The target is a BrnT family toxin from bacteria.

Target sequence: MRWTYVVYQWDPRKAAPNLRKHGVSSQEAATVFHAPLALTYPDPDHSTLEQRFLTFGMSARGRVLAIAHADVRSEVRIISARRATKREAHGYTEGP

Starting antibody Fv, numbered sequentially along each chain: VH: QITLKESGPTLVKPTQTLTLTCTVSGFSLTDYVVLWIRQPPGKALEWLGVIAPFGEKQYNAAFMSRLTITKDNSKNQVVLTMNNMDPVDTATYYCARLIVDKDDPDYWGQGTLVTVSS VL: DIQMTQSPSSLSASVGDRVTITCKASQDISDDLAWYQQKPGKAPKLLIYDATNRETGVPDRFSGSGYGTDFTFTISSLQPEDIATYFCQQDWSPSITFGQGTKLEIK

Predicted structure:
Amino acid sequence: MRWTYVVYQWDPRKAAPNLRKHGVSSQEAATVFHAPLALTYPDPDHSTLEQRFLTFGMSARGRVLAIAHADVRSEVRIISARRATKREAHGYTEGP
Amino acid sequence: QITLKESGPTLVKPTQTLTLTCTVSGFSLTDYVVLWIRQPPGKALEWLGVIAPFGEKQYNAAFMSRLTITKDNSKNQVVLTMNNMDPVDTATYYCARLIVDKDDPDYWGQGTLVTVSS
Amino acid sequence: DIQMTQSPSSLSASVGDRVTITCKASQDISDDLAWYQQKPGKAPKLLIYDATNRETGVPDRFSGSGYGTDFTFTISSLQPEDIATYFCQQDWSPSITFGQGTKLEIK
């Protein structure tokens, strides 16, 4: 089921290193969840105490991102955000 | 070929403002984070701050009251401004392109030594 | 701020020796630790990221290990071109911090 409204959270102390490391701001990462073609996959290898997901989508800045997150109540908690790899981006945009 | 090069004054008097320019080539400033790091002679590297692709900035808290980082994407320039220089600010100043992910190596400028003395 | 304490501050070894340098973080930084090589008058060069991963083009005699607060950098067989200062760097906290460095010399 797709949410029409998403409340997202990212700990600023975690977001700061992520921006420095990956060049992806909290504002840009959040725009992926409004992308009409975003694809969300379960991430069972990281789903030990909480259900974790990996979402791919085009950001408002025009690049494909990979967002690791958990969904807690009606909120999305962002864990990390990076540009998709060349292979991930090709698989996302081409679809064949 | 990817390069970064620092330019600006090599001698600054105490209390003056330092302005250094990092000129980049081979990549777009809209795609990569650029950071400023310095190294006092014989001492550890010190992170100063970064500017991200879309203009987001982060500064080391120890310097943020007197530090400004700006950029001009069309000129391929990132500018460091540091107010109220002191002899303890004598260091080699580097600009660098951060690792965006495991597919891209780090790139550093050659560095420029800035001496702060009367 | 997370403080990074390296040991030793200097080290002298012979070609072919195994060299070990340690880095201790003042708090848990997971695996967000990098190792750099810096030769005199040159910018640093990244060797190891995320505690254990060699950067592209780095010889496999260089390795890293550790997690949490205690990290180790190893040169399995020292070569003459490995004369440099080596330092660790954490990127876990909002501020990047660096170790003070270990100067490595050949006997």

All structures and binding effects described here are predicted by computation, and none has been measured at the bench.

The first variant, heavy-chain F54N, underperforms the starting design in silico. Phe54, in CDR-H2, lies against the target's Arg61 and Arg63, whereas the asparagine variant cannot be placed on the target with confidence. An aromatic ring offers arginine a broad, flat face, which a small polar amide probably cannot replace.

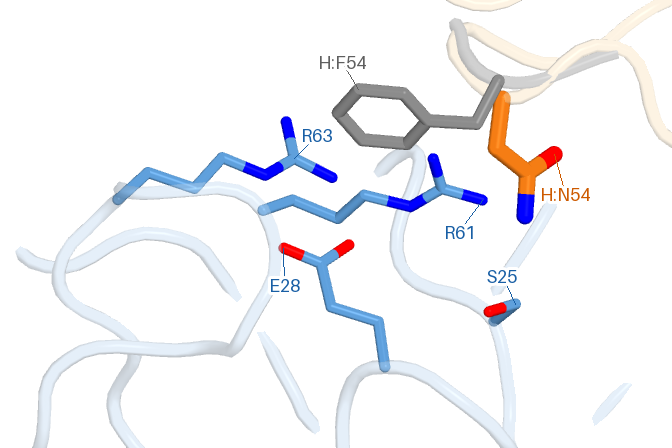
Heavy-chain F54N laid onto the earlier design's pose, with the old side chain in gray, the new one in orange, and target Ser25, Glu28, Arg61 and Arg63 in blue. Dashes in these pictures mark polar contacts in a single prediction; the text goes by what most predictions agree on, which may be fewer bonds.

With light-chain D91N, in CDR-L3, predicted affinity is lower. Asp91 forms a salt bridge with target Arg20 and rests against target Lys21, and the variant yields no reliable complex. Asparagine keeps nearly the same shape but has no charge, which suggests that the negative charge matters beside these basic residues.

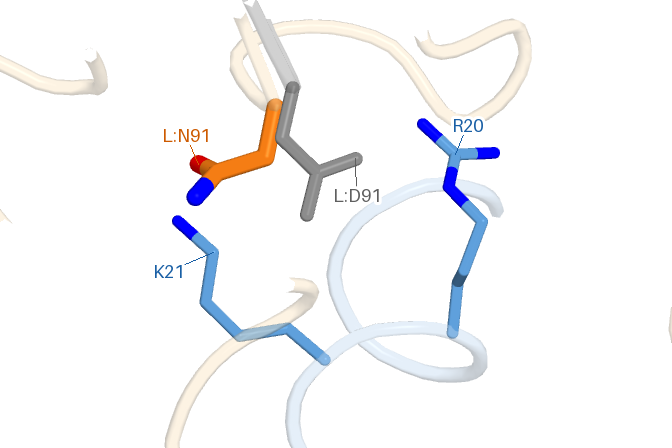
Light-chain D91N laid onto the earlier design's pose, beside target Arg20 and Lys21.

Light-chain I96Q is expected to give a weaker binder than the starting design. Ile96, also in CDR-L3, provides a nonpolar surface against target Arg20. How the glutamine variant sits is uncertain, but a flexible polar side chain may support the arginine less well than a branched hydrophobic one.

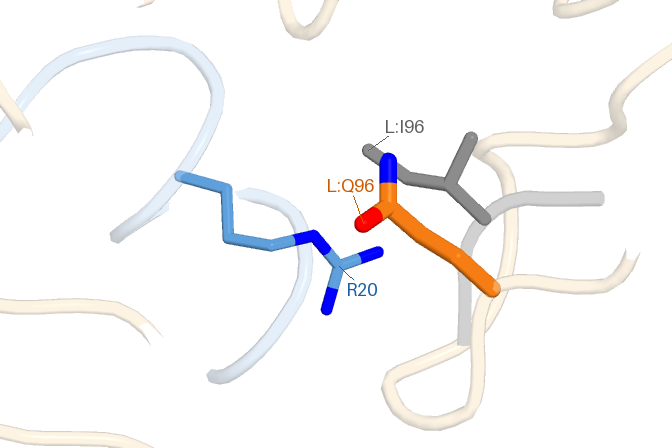
Light-chain I96Q, shown with target Arg20.

Heavy-chain P53S lowers predicted affinity. Pro53, in CDR-H2, sits against Gly23 in a target loop, and with serine the binding arrangement is unresolved. Proline both restrains its own backbone and offers a compact ring to an exposed glycine, so losing either feature could account for the result.

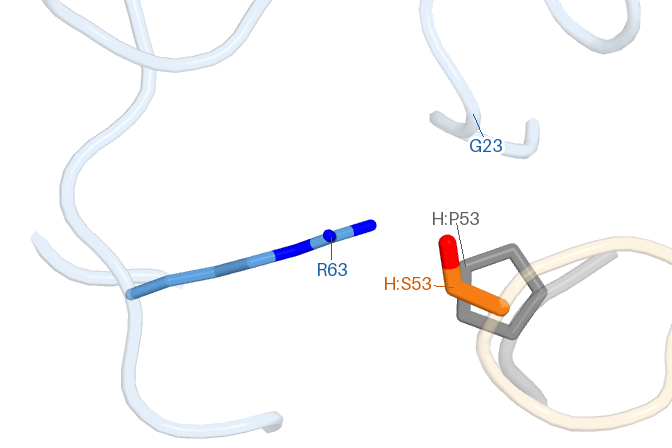
Heavy-chain P53S, shown with target Gly23 and Arg63.

The light-chain D91E variant underperforms the starting design in silico. Glutamate retains the charge that Asp91 uses to pair with target Arg20, yet no dependable pose emerges. Taken with D91N, this suggests that reach matters as well as charge, since an extra methylene may carry the carboxylate out of position.

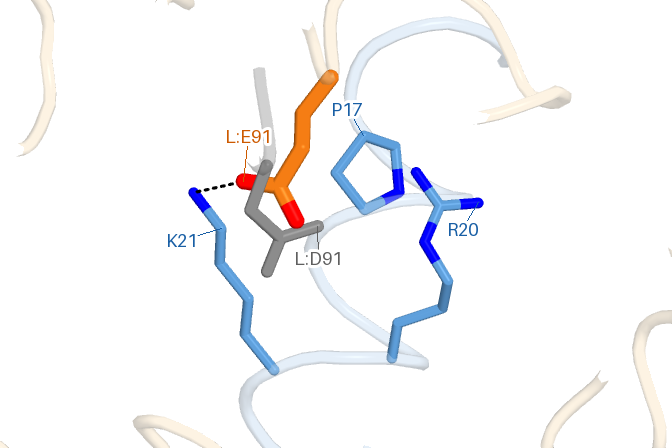
Light-chain D91E, shown with target Pro17, Arg20 and Lys21.

For heavy-chain V100K, in CDR-H3, predicted affinity is lower. Val100 hydrogen-bonds to target His22 through its backbone, while the lysine variant's contacts cannot be assigned with confidence. Target Lys21 and Arg83 are nearby, so a long, positive side chain plausibly brings repulsion or crowding.

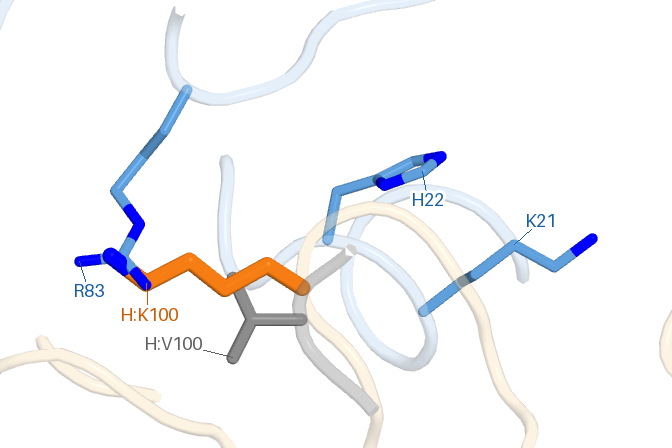
Heavy-chain V100K laid onto the earlier design's pose, with target Lys21, His22 and Arg83.

The variant carrying heavy-chain A52R is expected to be a weaker binder. The methyl group of Ala52, in CDR-H2, meets target Leu19, and with arginine the model finds no convincing fit. This small nonpolar contact probably leaves little room for a large charged group, especially near the target's own Arg20.

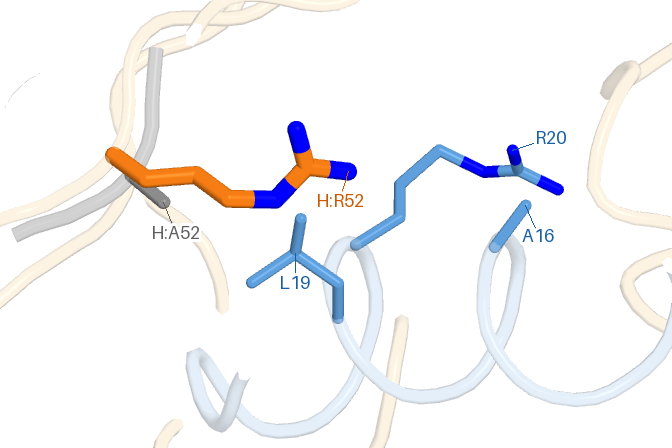
Heavy-chain A52R laid onto the earlier design's pose, with target Ala16, Leu19 and Arg20.

Heavy-chain Q58Y underperforms in silico. Gln58, in CDR-H2, hydrogen-bonds to target Arg20 and to the backbone of target Ala16, while also touching the target's Ala16 and Leu19. The tyrosine variant has no trustworthy placement. An amide can donate and accept hydrogen bonds at once, in a geometry that a rigid, bulky phenol is unlikely to reproduce.

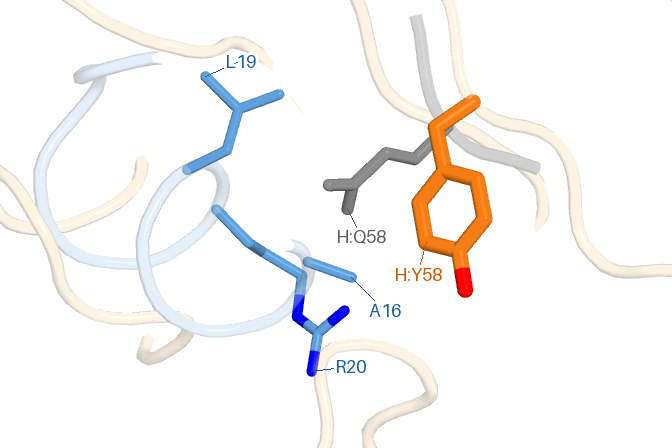
Heavy-chain Q58Y laid onto the earlier design's pose, with target Ala16, Leu19 and Arg20.

With heavy-chain V100R, predicted affinity is lower, and the starting design remains the running best. The modelled complex is too uncertain to show whether the backbone bond from Val100 to target His22 survives. Arginine fares as lysine does, supporting the inference that long, positive side chains are ill suited to this position.

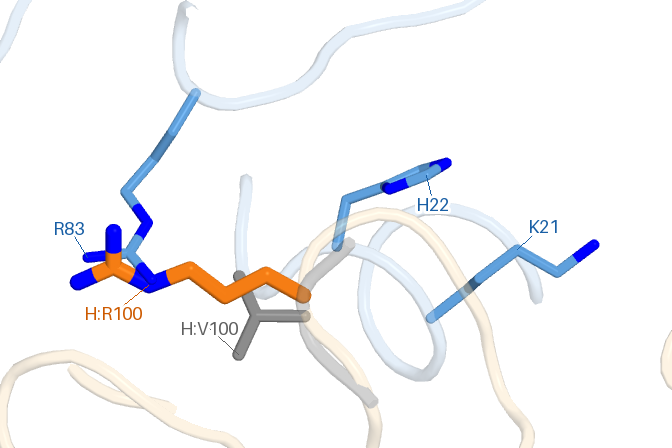
Heavy-chain V100R laid onto the earlier design's pose, with target Lys21, His22 and Arg83.

Heavy-chain V100G outperforms the starting design in silico and becomes the running best. Where Val100 has its backbone bond to target His22, Gly100 makes no consistent contact in this variant, and the salt bridge between light-chain Asp32 and target Lys21 is also lost. The contacts therefore do not explain the gain. Removing the side chain may relieve crowding or free the loop's backbone, which would fit the results for lysine and arginine.

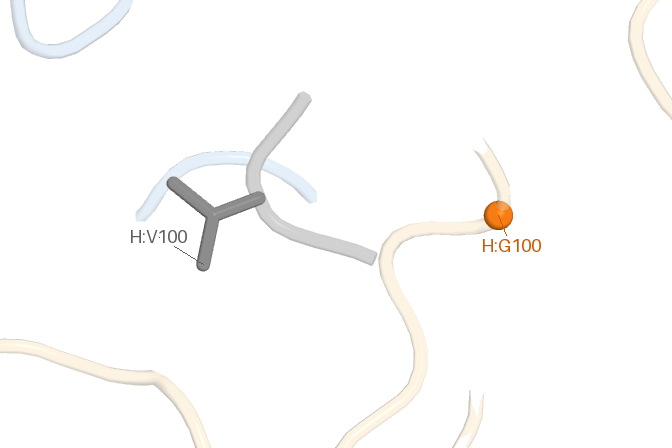
Heavy-chain V100G, with the old binder laid onto the new pose and no target residue close enough to draw.

Heavy-chain F54W, made on the V100G design, is expected to give a much weaker binder. Phe54 lies against target Arg61 and Arg63, but the tryptophan variant cannot be docked reliably. Aromatic character alone appears insufficient. Since asparagine also underperforms here, the site seems to favor the particular size and shape of a phenyl ring.

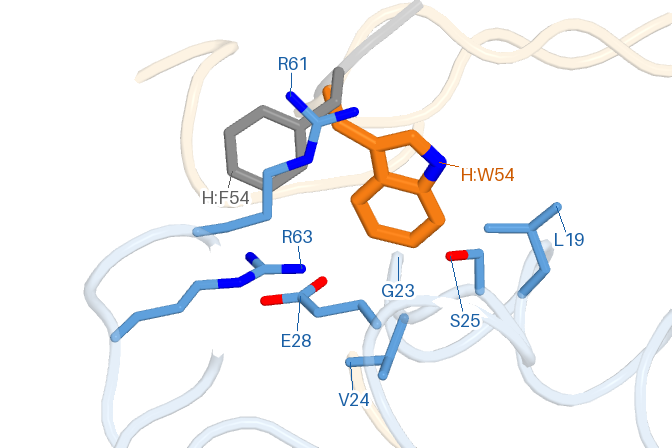
Heavy-chain F54W laid onto the earlier design's pose, among target residues including Leu19, Ser25, Glu28, Arg61 and Arg63.

Light-chain S93G raises predicted affinity, and the edit is carried forward alongside heavy-chain V100G. Serine and glycine at this CDR-L3 position both hydrogen-bond to target Arg20 through the backbone, so that bond does not need the hydroxyl. The unchanged contact leaves the gain unexplained, although glycine may let the loop hold the same bond with less strain.

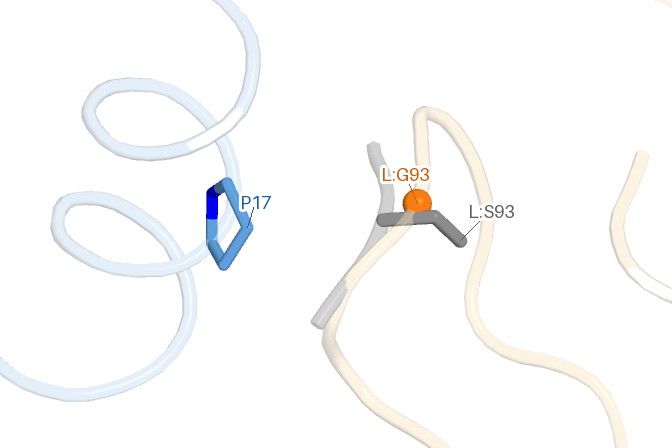
Light-chain S93G, shown with target Pro17.

The heavy-chain Q58E variant underperforms the running best in silico. Glu58 forms a salt bridge with target Arg20 in place of glutamine's hydrogen bond, and it touches target Ala16 and Leu19, but the hydrogen bond to the Ala16 backbone disappears. A carboxylate cannot donate a hydrogen bond as an amide can. The new charge pair apparently fails to repay that loss and the cost of partly burying an acid.

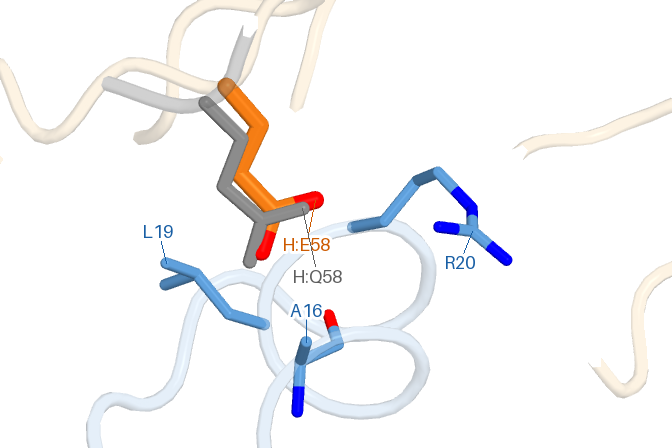
Heavy-chain Q58E, shown with target Ala16, Leu19 and Arg20.

Heavy-chain I99K, in CDR-H3, is expected to give a stronger binder, and it joins the two glycine edits in the running best. Before the edit, Ile99 leans on target Lys21, whereas Lys99 has no persistent contact with the target. Meanwhile, light-chain Asp32 recovers its salt bridge to Lys21, and light-chain Asp91 again rests against it. The benefit may be indirect, with removal of the isoleucine leaving the target lysine free to engage the light-chain acids.

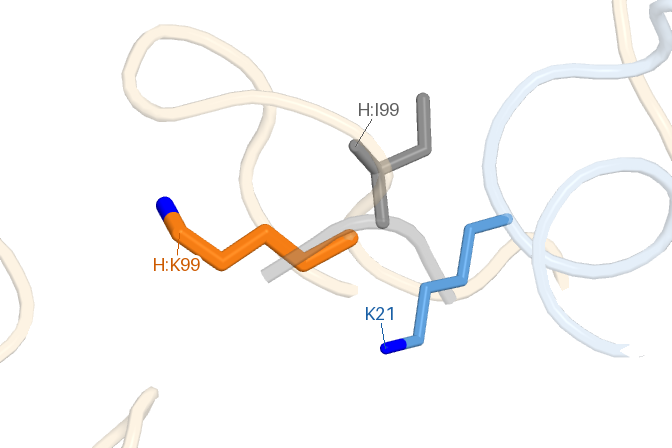
Heavy-chain I99K, shown with target Lys21.

With heavy-chain V50W, predicted affinity is far lower than that of the running best. Val50, in CDR-H2, is among the nonpolar residues touching target Arg20, and the tryptophan variant gives no credible binding arrangement. The much larger indole probably takes up space that the arginine needs.

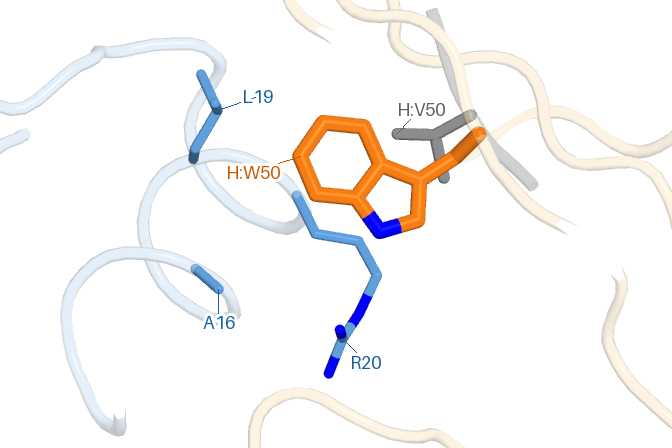
Heavy-chain V50W, shown with target Ala16, Leu19 and Arg20.

Light-chain D91V underperforms the running best by a wide margin in silico. Asp91 pairs with target Arg20 and touches target Lys21, while the valine variant's pose is undetermined. Valine can form neither a salt bridge nor a side-chain hydrogen bond. Together with the asparagine and glutamate variants, this points to a need for a short, acidic side chain.

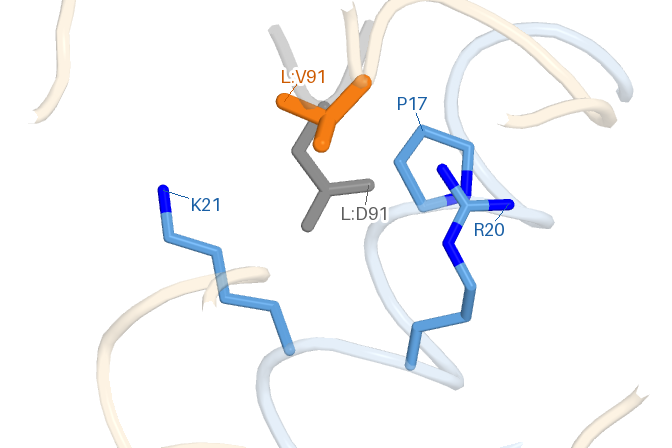
Light-chain D91V, shown with target Pro17, Arg20 and Lys21.

The overall best design combines heavy-chain I99K and V100G with light-chain S93G. It far outperforms the starting design in silico, and its interface is predicted with moderate confidence. In this model, heavy-chain Gly100 does make the backbone hydrogen bond to target His22. Heavy-chain Tyr32 also hydrogen-bonds to target Arg83, and heavy-chain Val33 touches target Arg20, though neither contact can be credited to a single edit.

Final design: VH: QITLKESGPTLVKPTQTLTLTCTVSGFSLTDYVVLWIRQPPGKALEWLGVIAPFGEKQYNAAFMSRLTITKDNSKNQVVLTMNNMDPVDTATYYCARLKGDKDDPDYWGQGTLVTVSS VL: DIQMTQSPSSLSASVGDRVTITCKASQDISDDLAWYQQKPGKAPKLLIYDATNRETGVPDRFSGSGYGTDFTFTISSLQPEDIATYFCQQDWGPSITFGQGTKLEIK

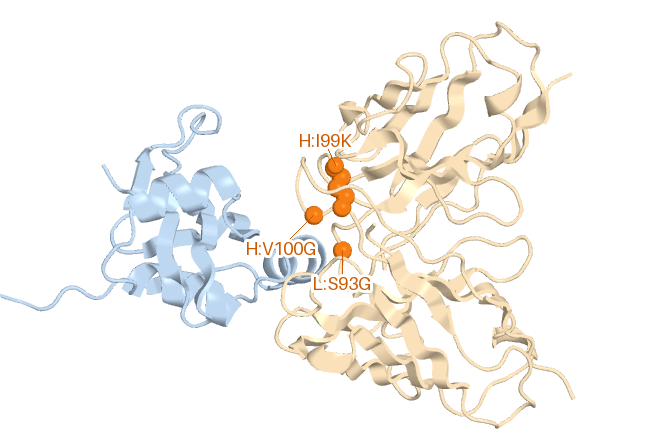
The whole final complex, with the target in pale blue, the binder in pale orange, and side chains that differ from the start as orange spheres.

The predictions favor a binder built around target Arg20. Light-chain Asp91 supplies the counter-charge, the backbones of light-chain Gly93 and Pro94 supply hydrogen bonds, and heavy-chain Val33, Trp47 and Val50 join light-chain Ile96 as a nonpolar lining. Heavy-chain position 58 does best with glutamine, whose amide links that arginine to the backbone of target Ala16. Elsewhere in heavy-chain CDR-H2, the models prefer a small Ala52 against target Leu19, Pro53 against target Gly23, and the phenyl ring of Phe54 against target Arg61 and Arg63.

Around this core, the predictions favor glycine at heavy-chain position 100 and light-chain position 93, where the backbone makes the contact. They also prefer lysine to isoleucine at heavy-chain position 99, with target Lys21 pairing with light-chain Asp32. They argue against bulk at heavy-chain positions 50 and 52, long positive side chains at heavy-chain position 100, and polar replacements for the nonpolar contacts. Even conservative edits at the core, namely light-chain D91E and heavy-chain Q58E and F54W, lower predicted affinity, so side-chain length and hydrogen-bonding pattern deserve as much care as charge or aromatic character.